# A minibinder for a Cycloclasticus thioesterase family protein

The target is a thioesterase family domain-containing protein from the bacterium Cycloclasticus.

Target sequence: MTRLSITYPEHTLFSCTLPVRIGDINYGQHLAHDKLISMLHEARAQFFIHVGMQESNIAGLGIIMADLSICYQAEAFHPDQLNIDIAIEDPSRCGFNMLYQVSKNNGETIIATAKTGLLFMDYHKKKISAMPKEFKQLIDPDL

The site centres on a target strand running from I64 to Y72, whose backbone can pair with a strand from another protein. It also takes in the target's N-terminal loop, M1 to S5, along with H33 in a helix, Q73 in a loop and K126 in another strand.

The binder has 71 residues and starts from this sequence: GYRLIDASASYEIDEDGYYVQTYTYTFRDGNETAELIRNVYADIDDPEYPVVHLLEDDEGVHVETEYVPKN

Folding the sequences together gives this model.
Amino acid sequence: MTRLSITYPEHTLFSCTLPVRIGDINYGQHLAHDKLISMLHEARAQFFIHVGMQESNIAGLGIIMADLSICYQAEAFHPDQLNIDIAIEDPSRCGFNMLYQVSKNNGETIIATAKTGLLFMDYHKKKISAMPKEFKQLIDPDL
Amino acid sequence: GYRLIDASASYEIDEDGYYVQTYTYTFRDGNETAELIRNVYADIDDPEYPVVHLLEDDEGVHVETEYVPKN
Repeated sequence: MTRLSITYPEHTLFSCTLPVRIGDINYGQHLAHDKLISMLHEARAQFFIHVGMQESNIAGLGIIMADLSICYQAEAFHPDQLNIDIAIEDPSRCGFNMLYQVSKNNGETIIATAKTGLLFMDYHKKKISAMPKEFKQLIDPDL
Repeated sequence: GYRLIDASASYEIDEDGYYVQTYTYTFRDGNETAELIRNVYADIDDPEYPVVHLLEDDEGVHVETEYVPKN
């Protein structure tokens, strides 16, 4: 179930900083919303690289996005440096939610809060598949 | 609260008949904007087709997918 109301959790798993590029600005002189969504995908890709994985191949499975919700809370401008914090919640048999908080000025200004519902896919069988144990251990290493 | 200001749908199909339908809903609450995006992944040979609903309950607006048999 995908809802507009999004709460970013207390525990961040990964953070990166991404620049607002001049090409990301629309005629209104603000970071375009579709460009911000693309920056969320970049942050997600960096998270997988950081943990030694590829979004397209985790134990032979890929990740697909079932849904996205995003609340735009403030505007960003060139040449802002945006902090993107990532957390994971709600693991299930076949997927999980990734949470994003986008901020600037050392977290003083929240730009947006977002959530992506992500599922594991076997592209050869064209089938939603169970979360591989390698990923389970990553998000809950004590079990 | 948030009011719907735009809704759109698109799809993309690959050479094997696997397709994704994308539904995008944009909302505004004063100066704040929000979006909901639902991707529905399916095969043209599936016995059912997806129907995407934008719904509201006590906790707010959300998106659900219902699967309906083909005739």

Binder strand 3 lies along the target strand, with T33, E35, I37 and N39 making backbone hydrogen bonds to target Y72, I70, L68 and A66, respectively. Binder Y2, F27, L36, D57 and H62 meet the target's N-terminal loop, while binder D14, D16 and Y18 gather around target K126.

All structures and binding changes described here come from computational prediction, not from laboratory measurement. Each mutant is built on and compared with the working design, meaning the best design so far.

## 1. D57E

Changing D to E at binder position 57 makes the modelled interface deteriorate sharply. In the working design, D57 sits in a loop and forms a salt bridge with target R3. Glutamate keeps the negative charge but adds a methylene group, so the loop may depend on the shorter reach or the shape of aspartate. The mutant cannot be placed reliably on the target, which leaves that idea unchecked. D57 stays.

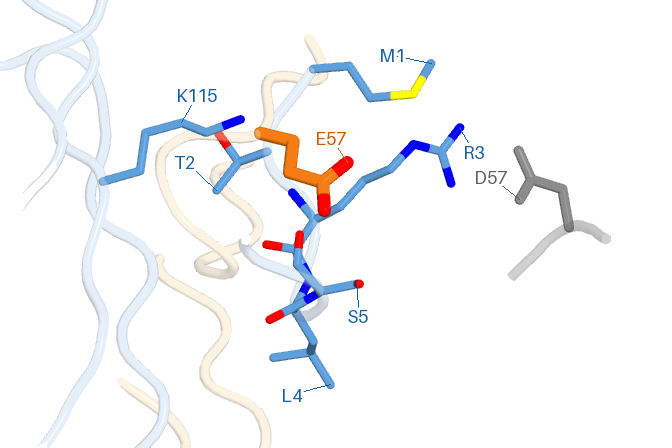
D57E laid onto the working design's pose near target M1 to S5, with the old side chain gray, the new one orange and target residues blue. Only one of the repeated predictions is pictured each time, with dashes for its possible hydrogen bonds; the text goes by what most predictions agree on, which may be fewer bonds.

## 2. D16Y and D57E

This mutant combines D to Y at position 16 with D to E at position 57, and the modelled interface deteriorates severely. Both aspartates are loop residues in salt bridges, D16 with target K126 and D57 with target R3. Tyrosine replaces a charge with a bulky ring, but there is no trustworthy complex in which to see its contacts. Since D57E alone is already very damaging, the result says little about position 16. Neither mutation is kept.

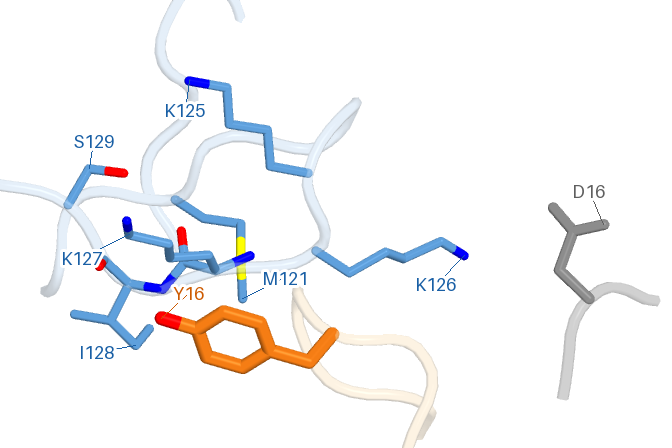
D16Y superimposed on the working design's pose, with target M121 and K125 to S129.

## 3. F27Y

With F to Y at position 27, the modelled interface deteriorates. F27, in binder strand 2, rests against target L4, and tyrosine does too. The losses lie elsewhere: binder L36 parts from target L4 and S69, and binder D16 loses its salt bridge to target K126. The added hydroxyl may be unwelcome among the nonpolar groups around target L4, unsettling its neighbours. The working design retains F27.

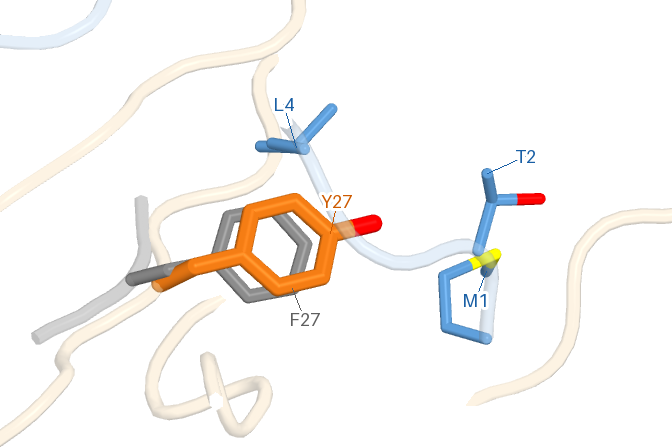
F27Y beside target M1, T2 and L4.

## 4. A34I

The mutation A to I at position 34 causes a large deterioration in the modelled interface. On binder strand 3, A34 touches target C71, whereas isoleucine reaches both C71 and L4. The binder also shifts. Its Y18 gains contact with target M121 and Y123, and its I44 with target M121. Meanwhile binder D16, T33 and L36 lose their contacts with target K126, H33 and L4, respectively.

A plausible reading is that the branched side chain is too large for this spot and levers the binder out of position. New contacts do not necessarily make a better interface, and A34 remains.

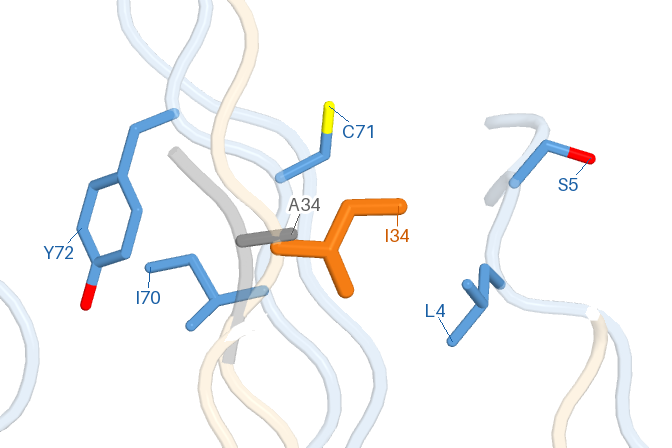
A34I with target L4, S5 and I70 to Y72.

## 5. N39Q

Changing N to Q at position 39 makes the modelled interface deteriorate. N39, on strand 3, hydrogen-bonds to the backbone of target M65 and fits against target A66. Glutamine preserves the backbone pairing with A66, but loses the bond to M65 and leans on M65 instead of A66. A new hydrogen bond from the backbone of binder G60 to target R3 does not make up the difference. The longer side chain may simply fit less snugly beside A66, and it is not adopted.

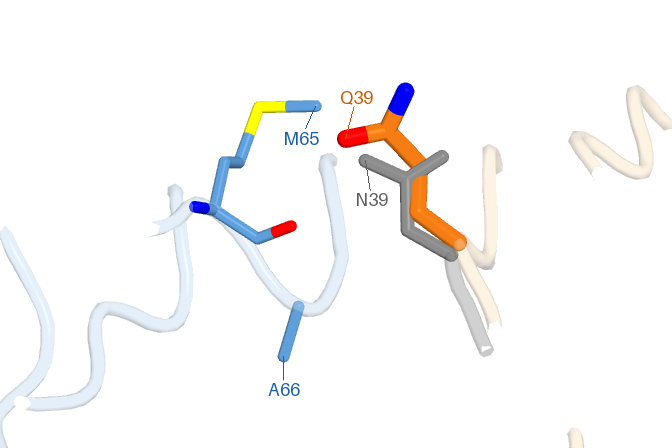
N39Q next to target M65 and A66.

## 6. R38L and H62F

Here R to L at position 38 comes with H to F at position 62, and the modelled interface deteriorates greatly. R38, on strand 3, forms a salt bridge with target D67, while H62, on strand 5, lies against target M1 and R3. The prediction finds no dependable arrangement for the mutant. Leucine cannot pair with a negative charge, which is a possible cause, but this mutant cannot separate the two mutations. Both are set aside.

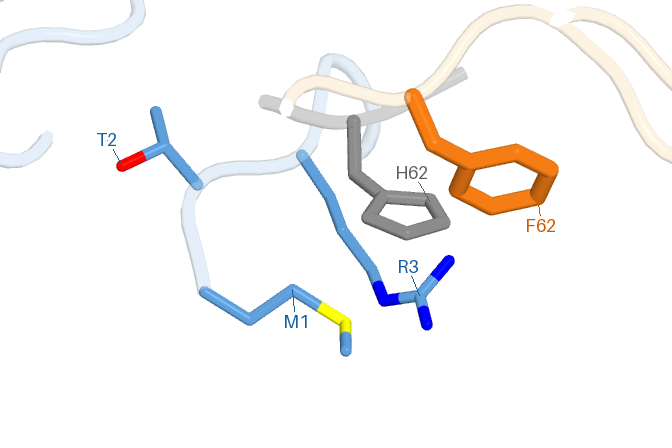
H62F overlaid on the working design's pose, with target M1, T2 and R3.

## 7. Y41R and E59D

Pairing Y to R at position 41 with E to D at position 59 brings a steep deterioration in the modelled interface. Y41, on strand 3, contacts target I64 and hydrogen-bonds to the backbone of target M65. The loop residue E59 only grazes target R3. Where the mutant would sit is uncertain. Replacing an aromatic ring with a flexible, charged chain beside nonpolar I64 seems the likelier problem, although neither mutation is tested alone. The working design is unchanged.

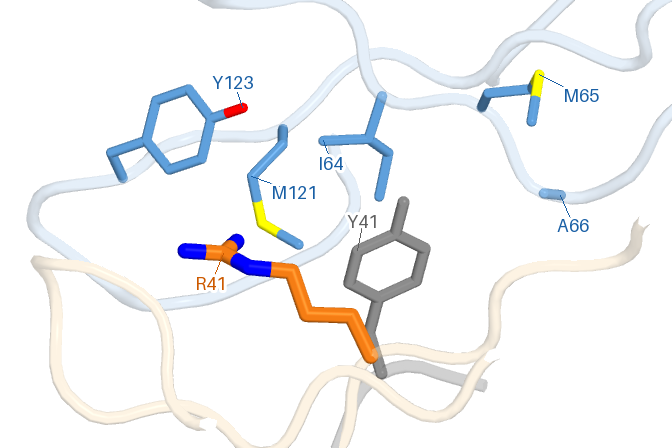
Y41R laid onto the working design's pose near target I64 to A66, M121 and Y123.

## 8. V61P

With V to P at position 61, the modelled interface improves. V61, on strand 5, has only glancing contact with target T2, R3 and L4. Proline sits against L4 and makes a backbone hydrogen bond with it. Nearby, binder E59 settles against target R3, although binder T33 loses its packing with target H33 and Y72.

Proline has no backbone NH to donate, but its carbonyl can still accept a hydrogen bond. Its ring may hold this stretch in a shape suited to the target's N-terminal loop. This mutant becomes the working design.

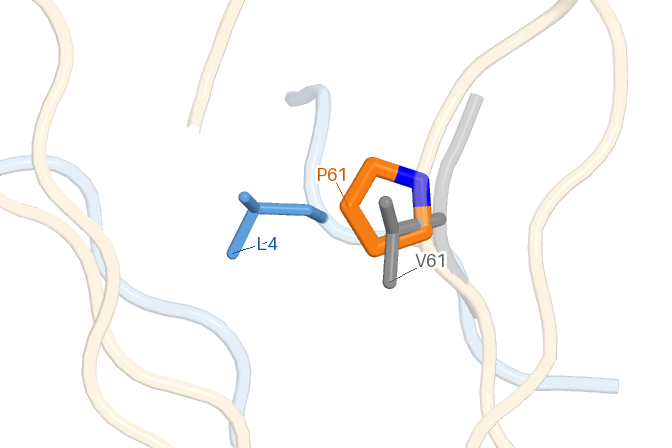
V61P beside target L4.

## 9. I37P

The mutation I to P at position 37 makes the modelled interface deteriorate drastically. Binder I37 lies in the middle of the paired strand, where it both touches target L68 and hydrogen-bonds to its backbone. No convincing complex emerges with proline. Losing the backbone NH and bending the chain probably disrupts the pairing, a reminder that the effect of proline depends on what the local backbone has to do. The binder keeps I37.

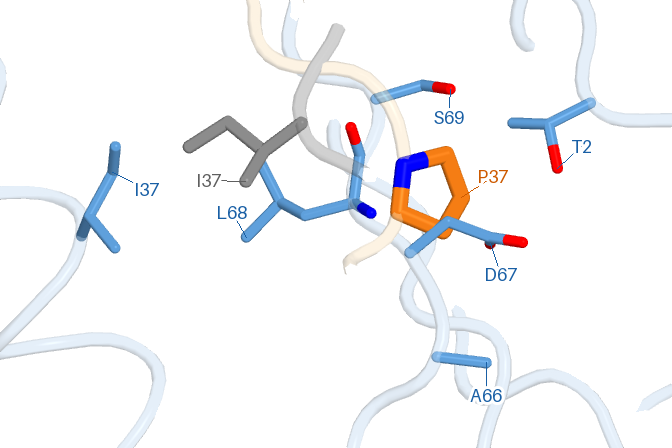
Binder I37P superimposed on the working design's pose, with target T2, I37 and A66 to S69.

## 10. T33S and R38N

When T to S at position 33 accompanies R to N at position 38, the modelled interface deteriorates sharply. In the working design, T33 pairs through its backbone with target Y72, and R38 now hydrogen-bonds to target T2 as well as bridging to target D67. The mutant's placement is too uncertain to read contacts from. Serine could in principle keep a backbone bond, whereas asparagine lacks arginine's charge and reach, so suspicion falls on position 38 without proof. Neither mutation is carried forward.

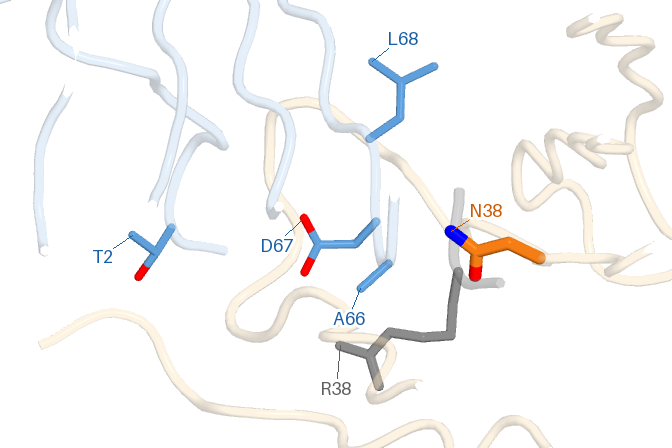
R38N with target T2, A66, D67 and L68.

## 11. N39L

Changing N to L at position 39 leaves the modelled interface about the same. Leucine gives up the hydrogen bond to target M65 but keeps both the backbone pairing and the packing with target A66. Binder T33 also regains its packing with target H33 and Y72.

Glutamine, tried on the earlier working design, loses the same hydrogen bond but also the packing with A66. The comparison suggests that the fit against A66 matters more than the bond to M65. With no clear gain, N39 stays.

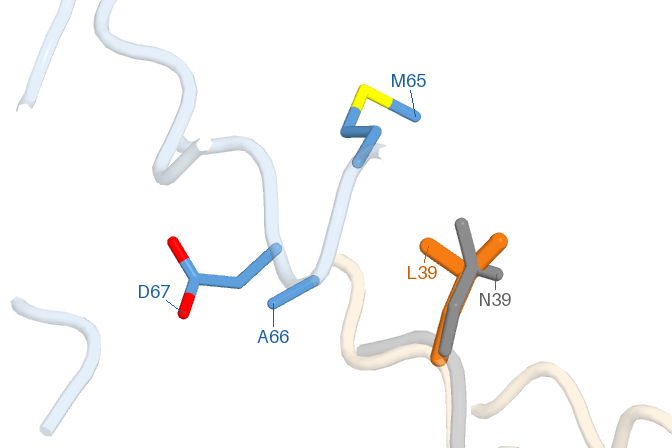
N39L alongside target M65, A66 and D67.

## 12. F27M and R38G

This mutant carries F to M at position 27 and R to G at position 38, and its modelled interface deteriorates severely. No reliable bound structure is predicted. Methionine replaces the ring that rests on target L4, while glycine removes the side chain that reaches target T2 and D67 and may loosen strand 3. Both mutations are dropped. The mutants lacking R38 all fare very poorly, which hints at its importance, though each also carries another mutation.

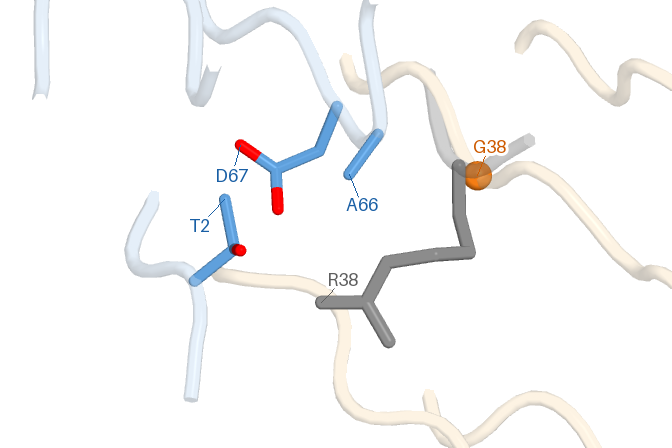
R38G overlaid on the working design's pose near target T2, A66 and D67.

## 13. E32Q and E35I

With E to Q at position 32 and E to I at position 35, the modelled interface improves. Both lie on strand 3. Position 32 stays peripheral, brushing target Y72 before and Y72 and Q73 afterwards. At position 35, isoleucine loses glutamate's hydrogen bond to target Y72, but still contacts that residue and pairs with the backbone of target I70. Binder T33 recovers its packing with target H33 and Y72.

Isoleucine favors strands and offers a nonpolar surface to the tyrosine ring, which may help, as may the removal of negative charge. The credit cannot be divided, and both mutations join P61 in the working design.

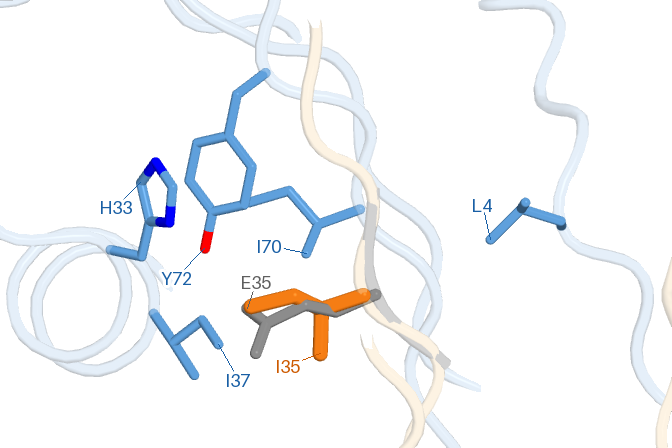
E35I among target L4, H33, I37, I70 and Y72.

## 14. Q21L

After Q to L at position 21, the modelled interface is essentially unchanged. Neither residue at this strand 2 position makes a consistent contact with the target, so the extra hydrophobic surface presumably has nothing there to act on. Q21 is retained.

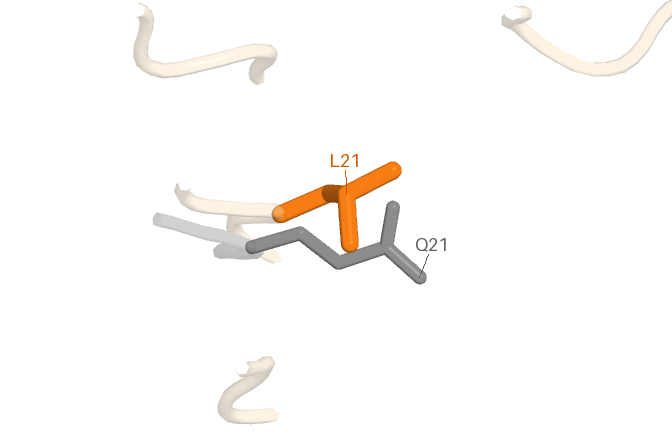
Q21L, with no target residue close enough to be drawn.

## 15. H62Y

Changing H to Y at position 62 improves the modelled interface. Tyrosine lies against target M1 and R3 just as histidine does, so the contact partners alone do not explain the gain. Its larger ring may cover those long side chains better. The result also suggests that R38L is the main liability in mutant 6, although phenylalanine is never tested alone here. Y62 enters the working design.

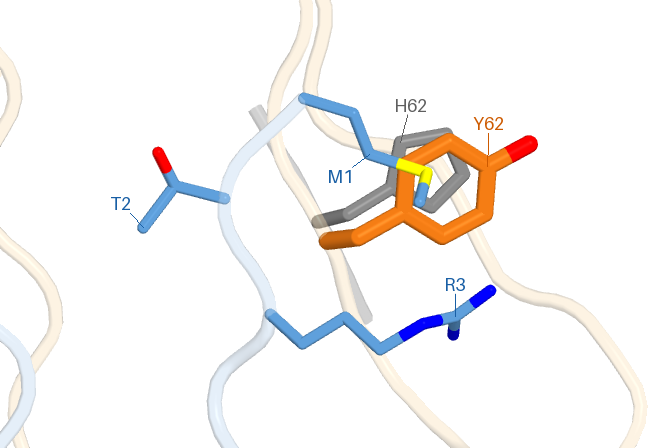
H62Y beside target M1, T2 and R3.

## 16. Y18T

With Y to T at position 18, the modelled interface holds roughly steady. This strand 2 residue touches target K126 in both versions, so the contact does not appear to need an aromatic ring. The working design keeps Y18.

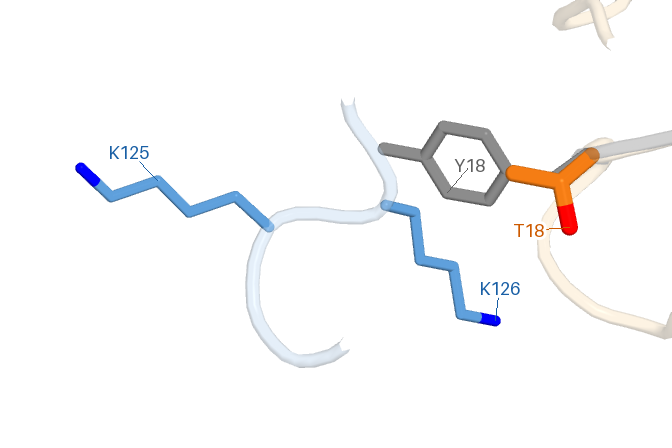
Y18T near target K125 and K126.

## The final design

The best design overall is mutant 15, which carries E32Q, E35I, V61P and H62Y.

Final sequence: GYRLIDASASYEIDEDGYYVQTYTYTFRDGNQTAILIRNVYADIDDPEYPVVHLLEDDEGPYVETEYVPKN

Its interface is predicted with confidence and improves greatly on that of the starting design. Strand 3 keeps its pairing, while strand 5 now makes backbone hydrogen bonds from binder P61 to target L4 and from binder V63 to target T2. Binder E59 joins D57 in forming a salt bridge with target R3, and binder E64 touches target M1.

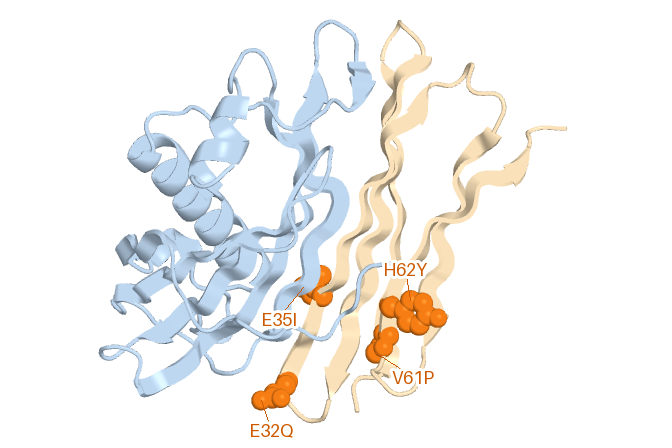
The final complex, with the target pale blue, the binder pale orange and the side chains that differ from the start as orange spheres.

## What this target wants from a binder

The predictions favor a regular strand that pairs with target A66 to Y72 through binder positions 33, 35, 37 and 39. Along it, they favor a small residue at 34, isoleucine at 35 (tested only with glutamine at 32), a strand-forming residue such as isoleucine at 37, and asparagine or leucine at 39. Arginine at 38 facing target D67 and tyrosine at 41 against target I64 look worth preserving, though that evidence comes from double mutants.

At the target's N-terminal loop, the predictions favor binder F27 and P61 against target L4, Y62 against target M1 and R3, and the short acidic D57 by target R3. The best design also keeps binder D14 and D16 near target K126, while positions 18 and 21 tolerate the alternatives tried.

The changes to avoid, by these predictions, are proline in the middle of the paired strand, bulk at 34, a hydroxyl on the ring at 27, and the seemingly mild lengthening of N39 to glutamine or D57 to glutamate.